A lone phenylalanine stood among the leucines, isoleucines and alanines of the largely helical site studied here. The target was a histidine kinase dimerization/phospho-acceptor domain-containing protein from Enterobacteriaceae, possibly just one domain of it, and the binder was a 94-residue minibinder.

Target sequence: AQRALNETLEQRVAERTEELLKAEALLRQSQKMEAVGQLTGGIAHDFNNLLSGISGALELTAARIAQGRVAEVDRYIVAAQGAARRAAALTHRLLAFSRQQTLDPRAIDVNKLVAGLLELVQRTVGPGIQVDMV

Starting design: HHHHDDDDDDADDALLEGLIKTVERAQKRLEKLLEKKNEDNPADIADAFIDFMESMASLLEEIVKSNITPEQRAKLIKVFRRSQEILEIIAERQ

Folding the sequences together gives this model.
């Protein structure tokens, strides 16, 4: 009876310790995601600037081509090409970061990160973009 | 700027036309994903956006290197306008 009670207490301590370790890991992950979220706010601003730059450069290019001023478009084309490469790279890095979190056994973070990538893509204009996912 | 051996011109035209089709395919894929409210999949949208941006960058890089015919100019204007519309849709979903 006394041995069985001690074994039950030891099992409770082990279970509580595991719960505390899991909670600590979740807290550490949440603090990491918060820090990444602050960086993602700057990334969202950069993303919006890239999209606006691409759109503006494409507009000017199309207008110049329609006017027959093809020789005048090279700078706009090069600028748009560079911005498109950066937008793809930025999106790829965010998606890769989201997939890196799937190596963590906590699948809940994956869904949040993927939803945050959608919000980042959808929140392309305006200041104060808040990216909840990352 | 002027044609050389026909092989070089044909290869440049084939590459440019292929890049246009690649962009058009990427535009269509991304447009369909953006229209599906019930079936949102942020990873698929992100992948389609990456493909769209990379195909645009490749097309734009080739345009700088190529002599563009009047017929190709008309196609490119349509591609650029469609790309602008997609970017506006993304911006408006904010």
């Amino acid at each position: 009876a006394q041995r069985a009670l001690n074994e039950t207490l030891e099992q409770r301590v082990a279970e509580r310790t595991e719960e505390l370790l899991k909670a600590e890991a979740l807290l550490r992950q949440s603090q990491k995601m918060e820090a990444v979220g602050q960086l993602t706010g700057g990334i969202a601003h950069d993303f919006n600037n890239l999209l606006s730059g691409i759109s503006g450069a494409l507009e000017l290019t199309a207008a110049r081509i329609a006017q027959g001023r093809v020789a005048e478009v090279d700078r706009y084309i090069v600028a748009a090409q560079g911005a498109a490469r950066r937008a793809a790279a930025l999106t790829h890095r965010l998606l890769a970061f989201s997939r890196q979190q799937t190596l963590d056994p906590r699948a809940i973070d994956v869904n949040k990160l993927v939803a945050g990538l959608l919000e980042l893509v959808q929140r392309t204009v305006g200041p104060g973009i808040q990216v909840d996912m990352v | 700027h002027h044609h050389h051996d026909d092989d070089d011109d044909d290869a440049d035209d084939a590459l440019l036309e292929g890049l246009i089709k690649t962009v058009e395919r990427a535009q269509k894929r991304l447009e369909k994903l953006l229209e599906k409210k019930n079936e949102d999949n942020p990873a698929d949208i992100a992948d389609a956006f990456i493909d769209f941006m990379e195909s645009m960058a490749s097309l734009l890089e080739e345009i700088v290197k190529s002599n563009i015919t009047p017929e190709q100019r008309a196609k490119l204007i349509k591609v650029f306008r469609r790309s602008q519309e997609i970017l506006e849709i993304i911006a408006e979903r904010q």

Every structure and every effect on binding was computed with a model, and none was measured. The binder met the target through its second and third helices. Each new design was made from the best so far, called the working design, and compared with it.

The first edit was M to F at position 53, where the binder's methionine lay against the target's A84, A87 and A88. In this variant, the predicted interaction with the target was weakened. The model could not place the binder reliably. A flexible methionine may have settled onto that patch of alanines more easily than a rigid ring.

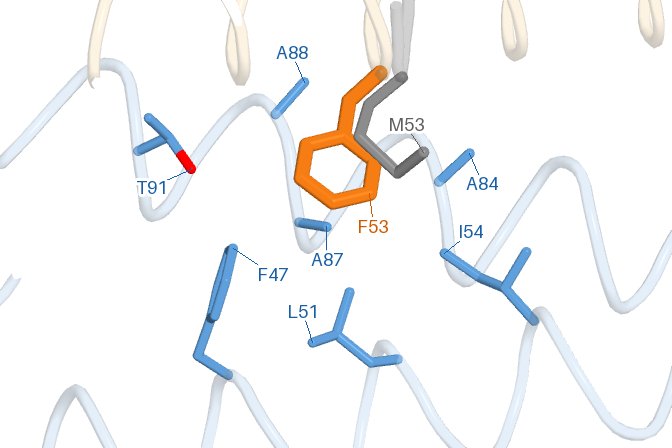
M to F at position 53 near the target's A84, A87 and A88, with the old side chain gray, the new one orange and target residues blue. These views use one predicted model apiece and draw its polar contacts as dashes; the text follows the consensus of the predictions, so the two can differ.

The next design combined S to Q at position 58 with Q to E at position 94. The serine had hydrogen-bonded to the target's R85, while the loop glutamine had no lasting contact. The substitutions reduced predicted affinity for the target. The binding geometry was uncertain, and neither edit could be singled out.

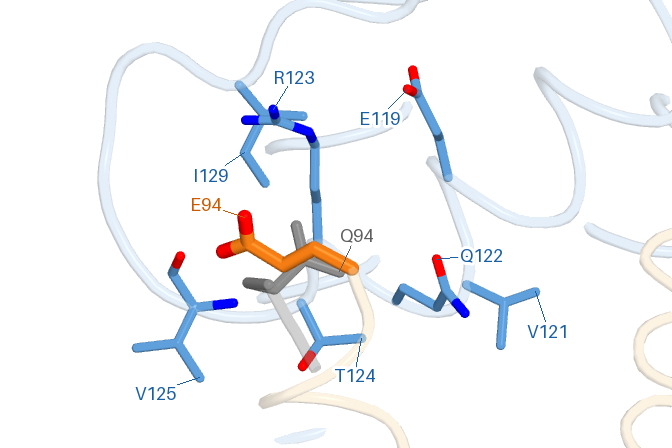
Q to E at position 94, overlaid on the earlier design's pose, near the target's E119, Q122 and R123.

M to A at position 53 was paired with Q to N at position 94, changing both the methionine on the alanine patch and the unengaged loop residue. All told, the variant was predicted to bind much more weakly. No dependable pose emerged. Alanine was plausibly too short to cover the patch, though the loop edit may have contributed.

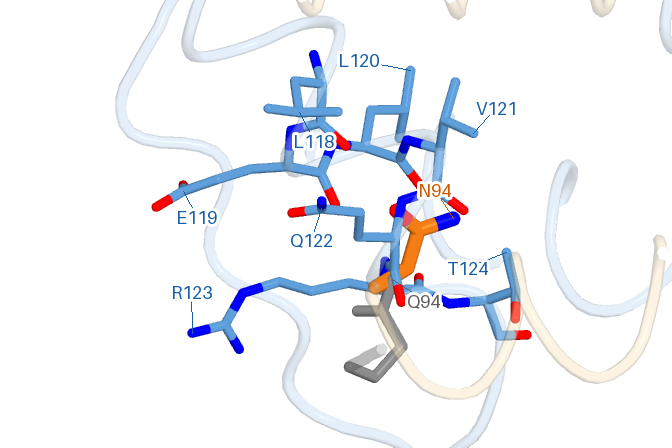
Q to N at position 94, overlaid on the earlier design's pose, near the target's E119, Q122 and R123.

Then came A to S at position 46 and A to V at position 57. These binder alanines had touched the target's L95 and R85, respectively. My guess, going by the model, was that the pair weakened binding. The pose was unresolved. A hydroxyl might have suited the greasy L95 poorly, but the edits were not separated.

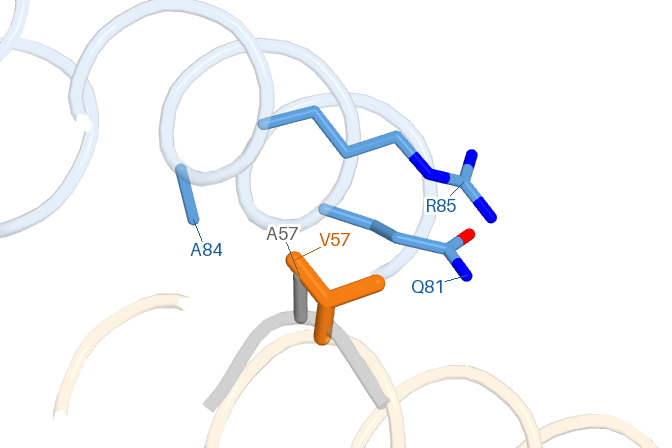
A to V at position 57, with the target's Q81, A84 and R85.

F to N at position 80 was made alongside Q to K at position 94. The phenylalanine had rested on the target's L58, T61 and A62, and the glutamine had no steady partner. Predicted binding under these edits was severely impaired. The model found no convincing arrangement. Trading a broad nonpolar ring for a small amide seemed the likelier cause, although the lysine could not be excluded.

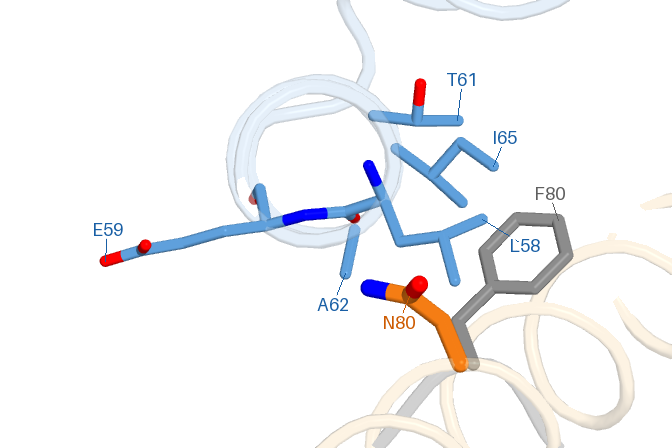
F to N at position 80, overlaid on the earlier design's pose, with the target's L58, T61 and A62.

Another design carried F to R at position 49 and M to Q at position 56. The binder's F49 had nestled among the target's F47, L51, A87 and T91, and its M56 had touched the target's L58. The binder with these edits was predicted to underperform the working design by a wide margin. Its placement was unreliable. Both edits brought polar groups to a nonpolar surface, where shedding water was probably costly.

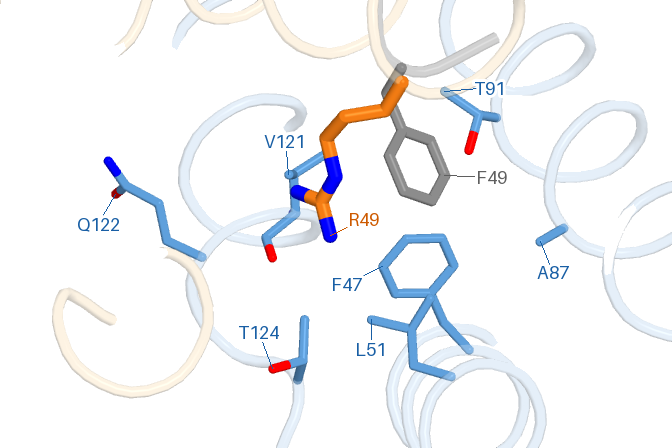
F to R at position 49, overlaid on the earlier design's pose, with the target's F47, L51, A87 and T91.

I to L at position 63 came with Q to Y at position 84. The isoleucine had contacted the target's I77, and the glutamine had only grazed its S55, L58 and E59. In this variant, the modelled interaction was weakened. With no trustworthy pose, it was unclear whether the altered branching or the bulky ring was responsible.

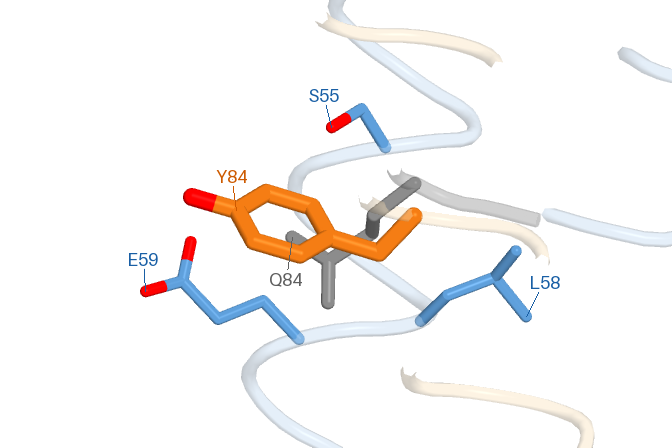
Q to Y at position 84, with the target's S55, L58 and E59.

A single edit followed, R to Q at position 73, where the arginine had leaned on the target's I65 and V70. The substitution greatly enhanced predicted affinity, and this became the working design. The glutamine touched the same residues, but the binder's pose shifted. The contacts did not explain the gain; perhaps the bulky guanidinium group had hindered seating against this nonpolar spot.

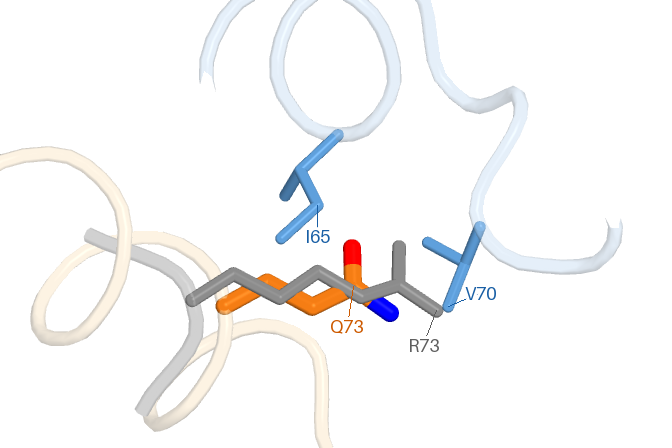
R to Q at position 73, with the target's I65 and V70.

Next was A to I at position 57, replacing the alanine beside the target's R85. All told, the variant was predicted to bind about the same, and it was set aside. The isoleucine touched the target's A84 and R85 and made a backbone hydrogen bond with its Q81. The binder's Q84 traded a hydrogen bond with the target's E59 for one with the backbone of its S55. Meanwhile, binder E61 lost its salt bridge to target R85, and binder M53 left target A87. Gains and losses may have cancelled.

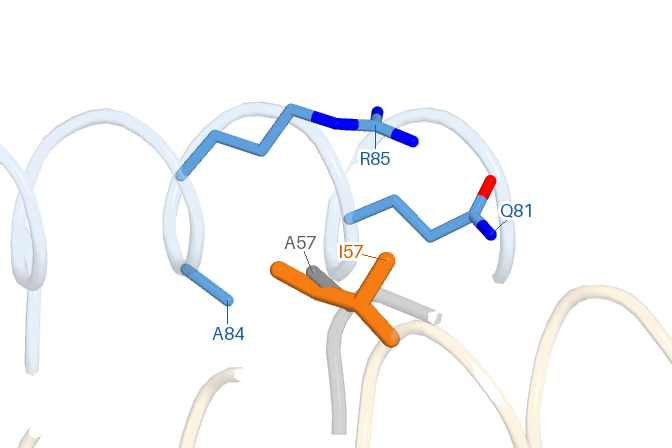
A to I at position 57, with the target's Q81, A84 and R85.

M to L at position 53 was combined with Q to N at position 94. The methionine covered the alanine patch, and in the working design the glutamine now hydrogen-bonded to the target's N48. My reading of the prediction was that the pair weakened binding. Leucine kept the alanine contacts, but the asparagine merely brushed the target's F47 and N48, and binder F49 lost touch with target A87. Either the lost hydrogen bond or leucine's branched shape could have mattered.

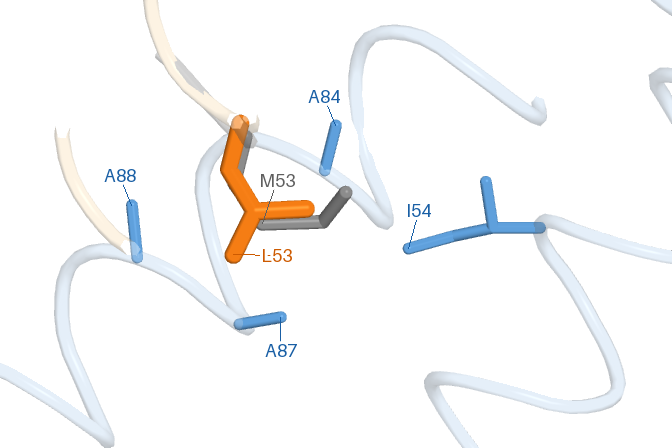
M to L at position 53, with the target's I54, A84, A87 and A88.

A to E at position 43 was joined by R to L at position 93. The alanine had scarcely reached the target's L95, and the arginine had no persistent target contact. Predicted binding under these edits was improved, and both were carried forward. The pose moved and the glutamate settled against L95, while the new leucine stayed unengaged. An acid near the target's R99 may have helped, as may the removal of a positive charge, but neither edit was tested alone.

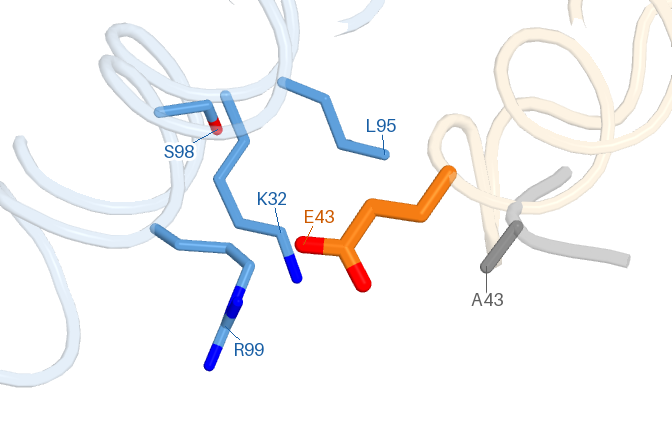
A to E at position 43, with the target's K32, L95, S98 and R99.

V to R at position 64 replaced a valine that lay on the target's I77. The binder with this edit roughly matched the working design in the model and was not kept. In a shifted pose, the arginine formed a salt bridge with the target's D74 and lay along its I77 and V78. The cost of desolvating and ordering a long, charged side chain may have offset those contacts.

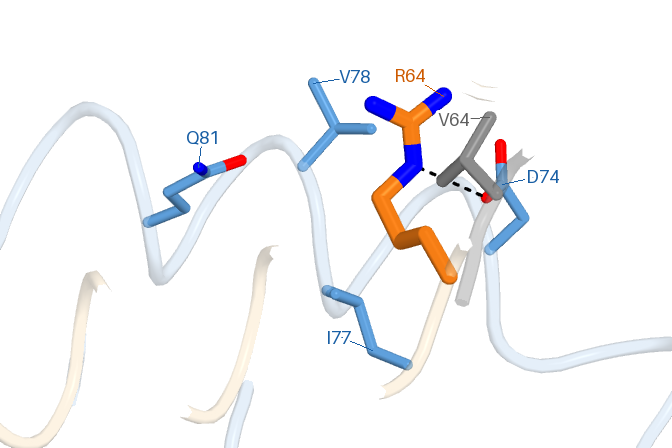
V to R at position 64, with the target's D74, I77, V78 and Q81.

A to I at position 57 and V to R at position 64 were then made together, at the binder's contacts with the target's R85 and I77. In this variant, the predicted interaction was strengthened, and it became the working design. The isoleucine rested on the target's Q81, A84 and R85, with a backbone hydrogen bond to Q81, and the arginine again paired with D74. Binder M53 traded target A87 for I54, and binder E61 lost its salt bridge. Each edit had been neutral alone, so they may have supported each other along the helix, although the isoleucine had been tested in an earlier background.

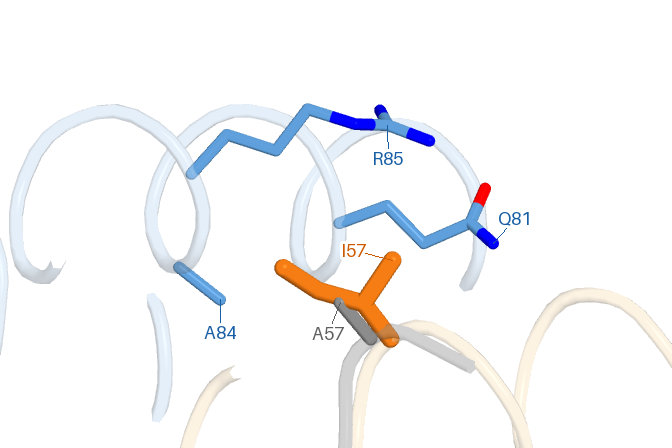
A to I at position 57, with the target's Q81, A84 and R85.

I to V at position 77 accompanied A to M at position 91. The binder's isoleucine had sat on the target's A62, I65 and A66, and its alanine had skimmed the target's N48 and L51. The substitutions were about neutral with respect to predicted affinity and were dropped. Valine kept the same partners, and methionine reached the target's L51 and S52. A smaller branched residue apparently sufficed at position 77, at least in this pairing.

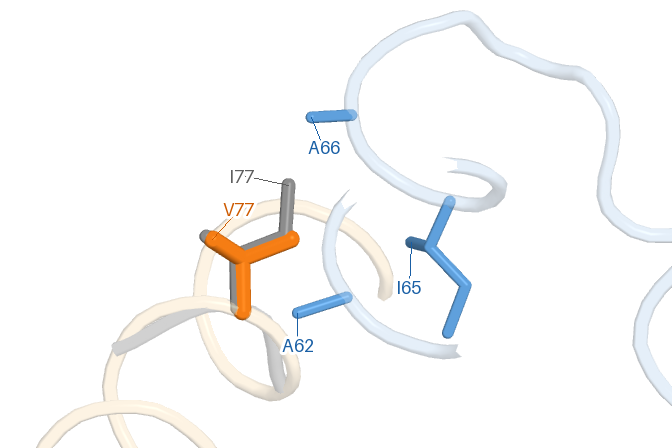
I to V at position 77, with the old binder overlaid on the new pose and the target's A62, I65 and A66.

E to L at position 43 was paired with Q to R at position 84. The glutamate touched the target's L95 and by now formed a salt bridge with its R99. The glutamine lay on the target's S55 and E59, hydrogen-bonding to the S55 backbone. All told, the variant was predicted to bind no differently, so the working design stood. Leucine kept only the L95 contact, while arginine retained the hydrogen bond, reached the target's L58 and paired with its E59. One salt bridge may have compensated for the other.

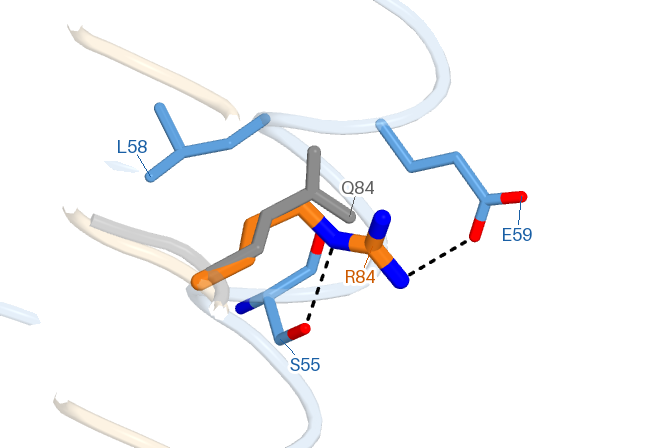
Q to R at position 84, with the target's S55, L58 and E59.

L to I at position 87 came with A to T at position 91. The leucine had contacted the target's I54 and S55, and the alanine lay just within reach of its N48 and L51. My guess from the model was that these edits left binding about unchanged, and neither was retained. Isoleucine touched the target's L51 and I54, threonine remained peripheral, and binder Q84 stopped resting on target S55. Nonpolar contact seemed to have been redistributed with little net gain.

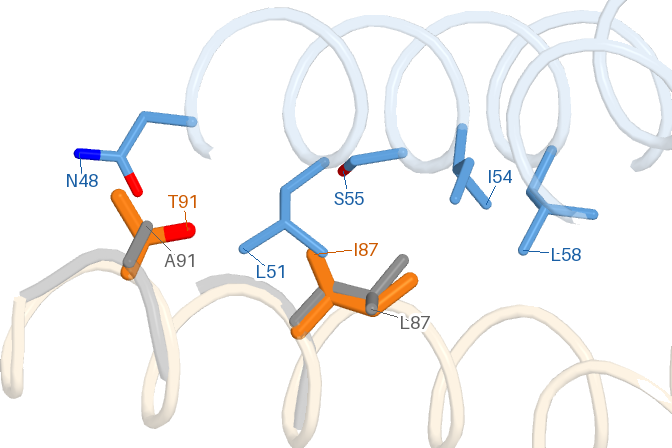
L to I at position 87 and A to T at position 91, with the target's N48, L51, I54 and S55.

Q to K at position 73 and Q to N at position 94 changed glutamines that touched the target's I65 and N48, respectively. Predicted binding under these edits was preserved, and the working design stayed as it was. Lysine kept the I65 contact, and asparagine hydrogen-bonded to N48. This suggested that arginine's earlier drawback at position 73 involved more than positive charge.

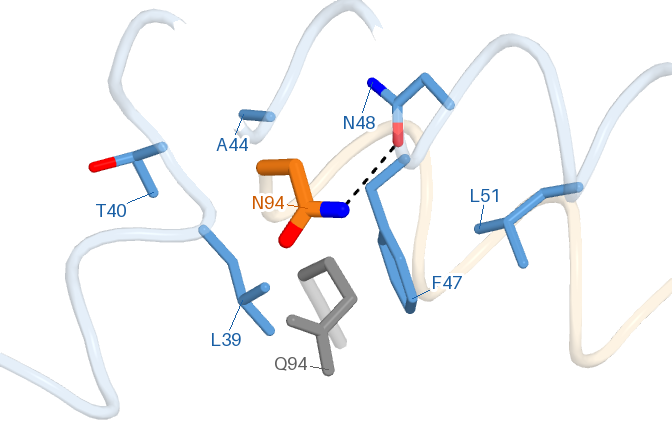
Q to N at position 94, with the target's A44, F47, N48 and L51.

A to M at position 91 was also tried alone, replacing the alanine at the fringe of the target's N48 and L51. The binder with this edit was predicted to match the working design and was not adopted. The pose shifted, and methionine again lay on the target's L51 and S52. Extra contact at this edge apparently added little.

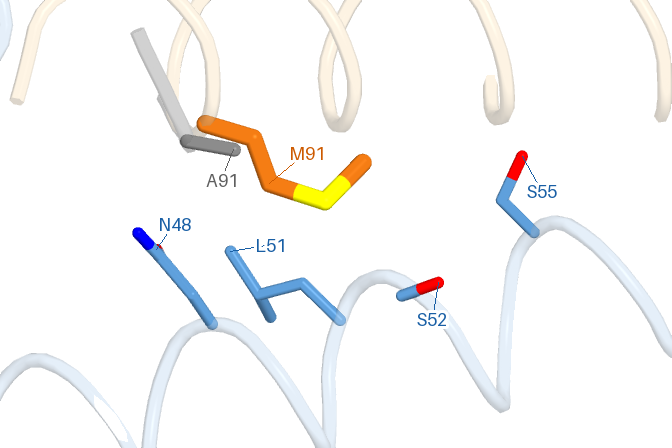
A to M at position 91, with the old binder overlaid on the new pose and the target's N48, L51, S52 and S55.

The best design overall carried A to E at position 43, A to I at position 57, V to R at position 64, R to Q at position 73 and R to L at position 93. It was predicted to bind far better than the starting design, with a confidently modelled interface.

Final design: HHHHDDDDDDADDALLEGLIKTVERAQKRLEKLLEKKNEDNPEDIADAFIDFMESMISLLEEIRKSNITPEQQAKLIKVFRRSQEILEIIAELQ

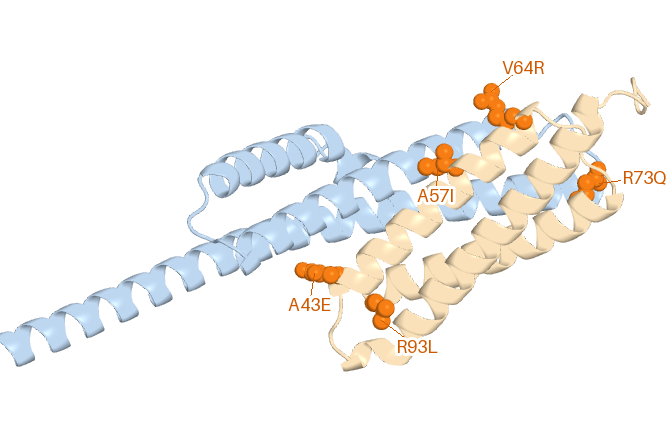
The whole final complex, with the target pale blue, the binder pale orange and side chains that differ from the start as orange spheres.

For this target, the predictions favored a nonpolar core, with the binder's F49 against the target's F47 and L51, M53 against its I54, A84 and A88, and M56 and F80 against its L58. Binder positions 60, 63, 77 and 87 extended that core with aliphatic side chains. Around it, the predictions favored glutamine over arginine at position 73, beside the target's I65, and isoleucine at position 57 together with arginine at position 64, facing the target's Q81 and D74. Acids at binder positions 43 and 47 complemented the target's R99, although the one at position 43 was never shown to be essential. Positions 91 and 94 tolerated some variation without benefit. The changes to avoid were replacing M53 and putting polar side chains at positions 49, 56 or 80, bearing in mind that most of that evidence came from paired edits.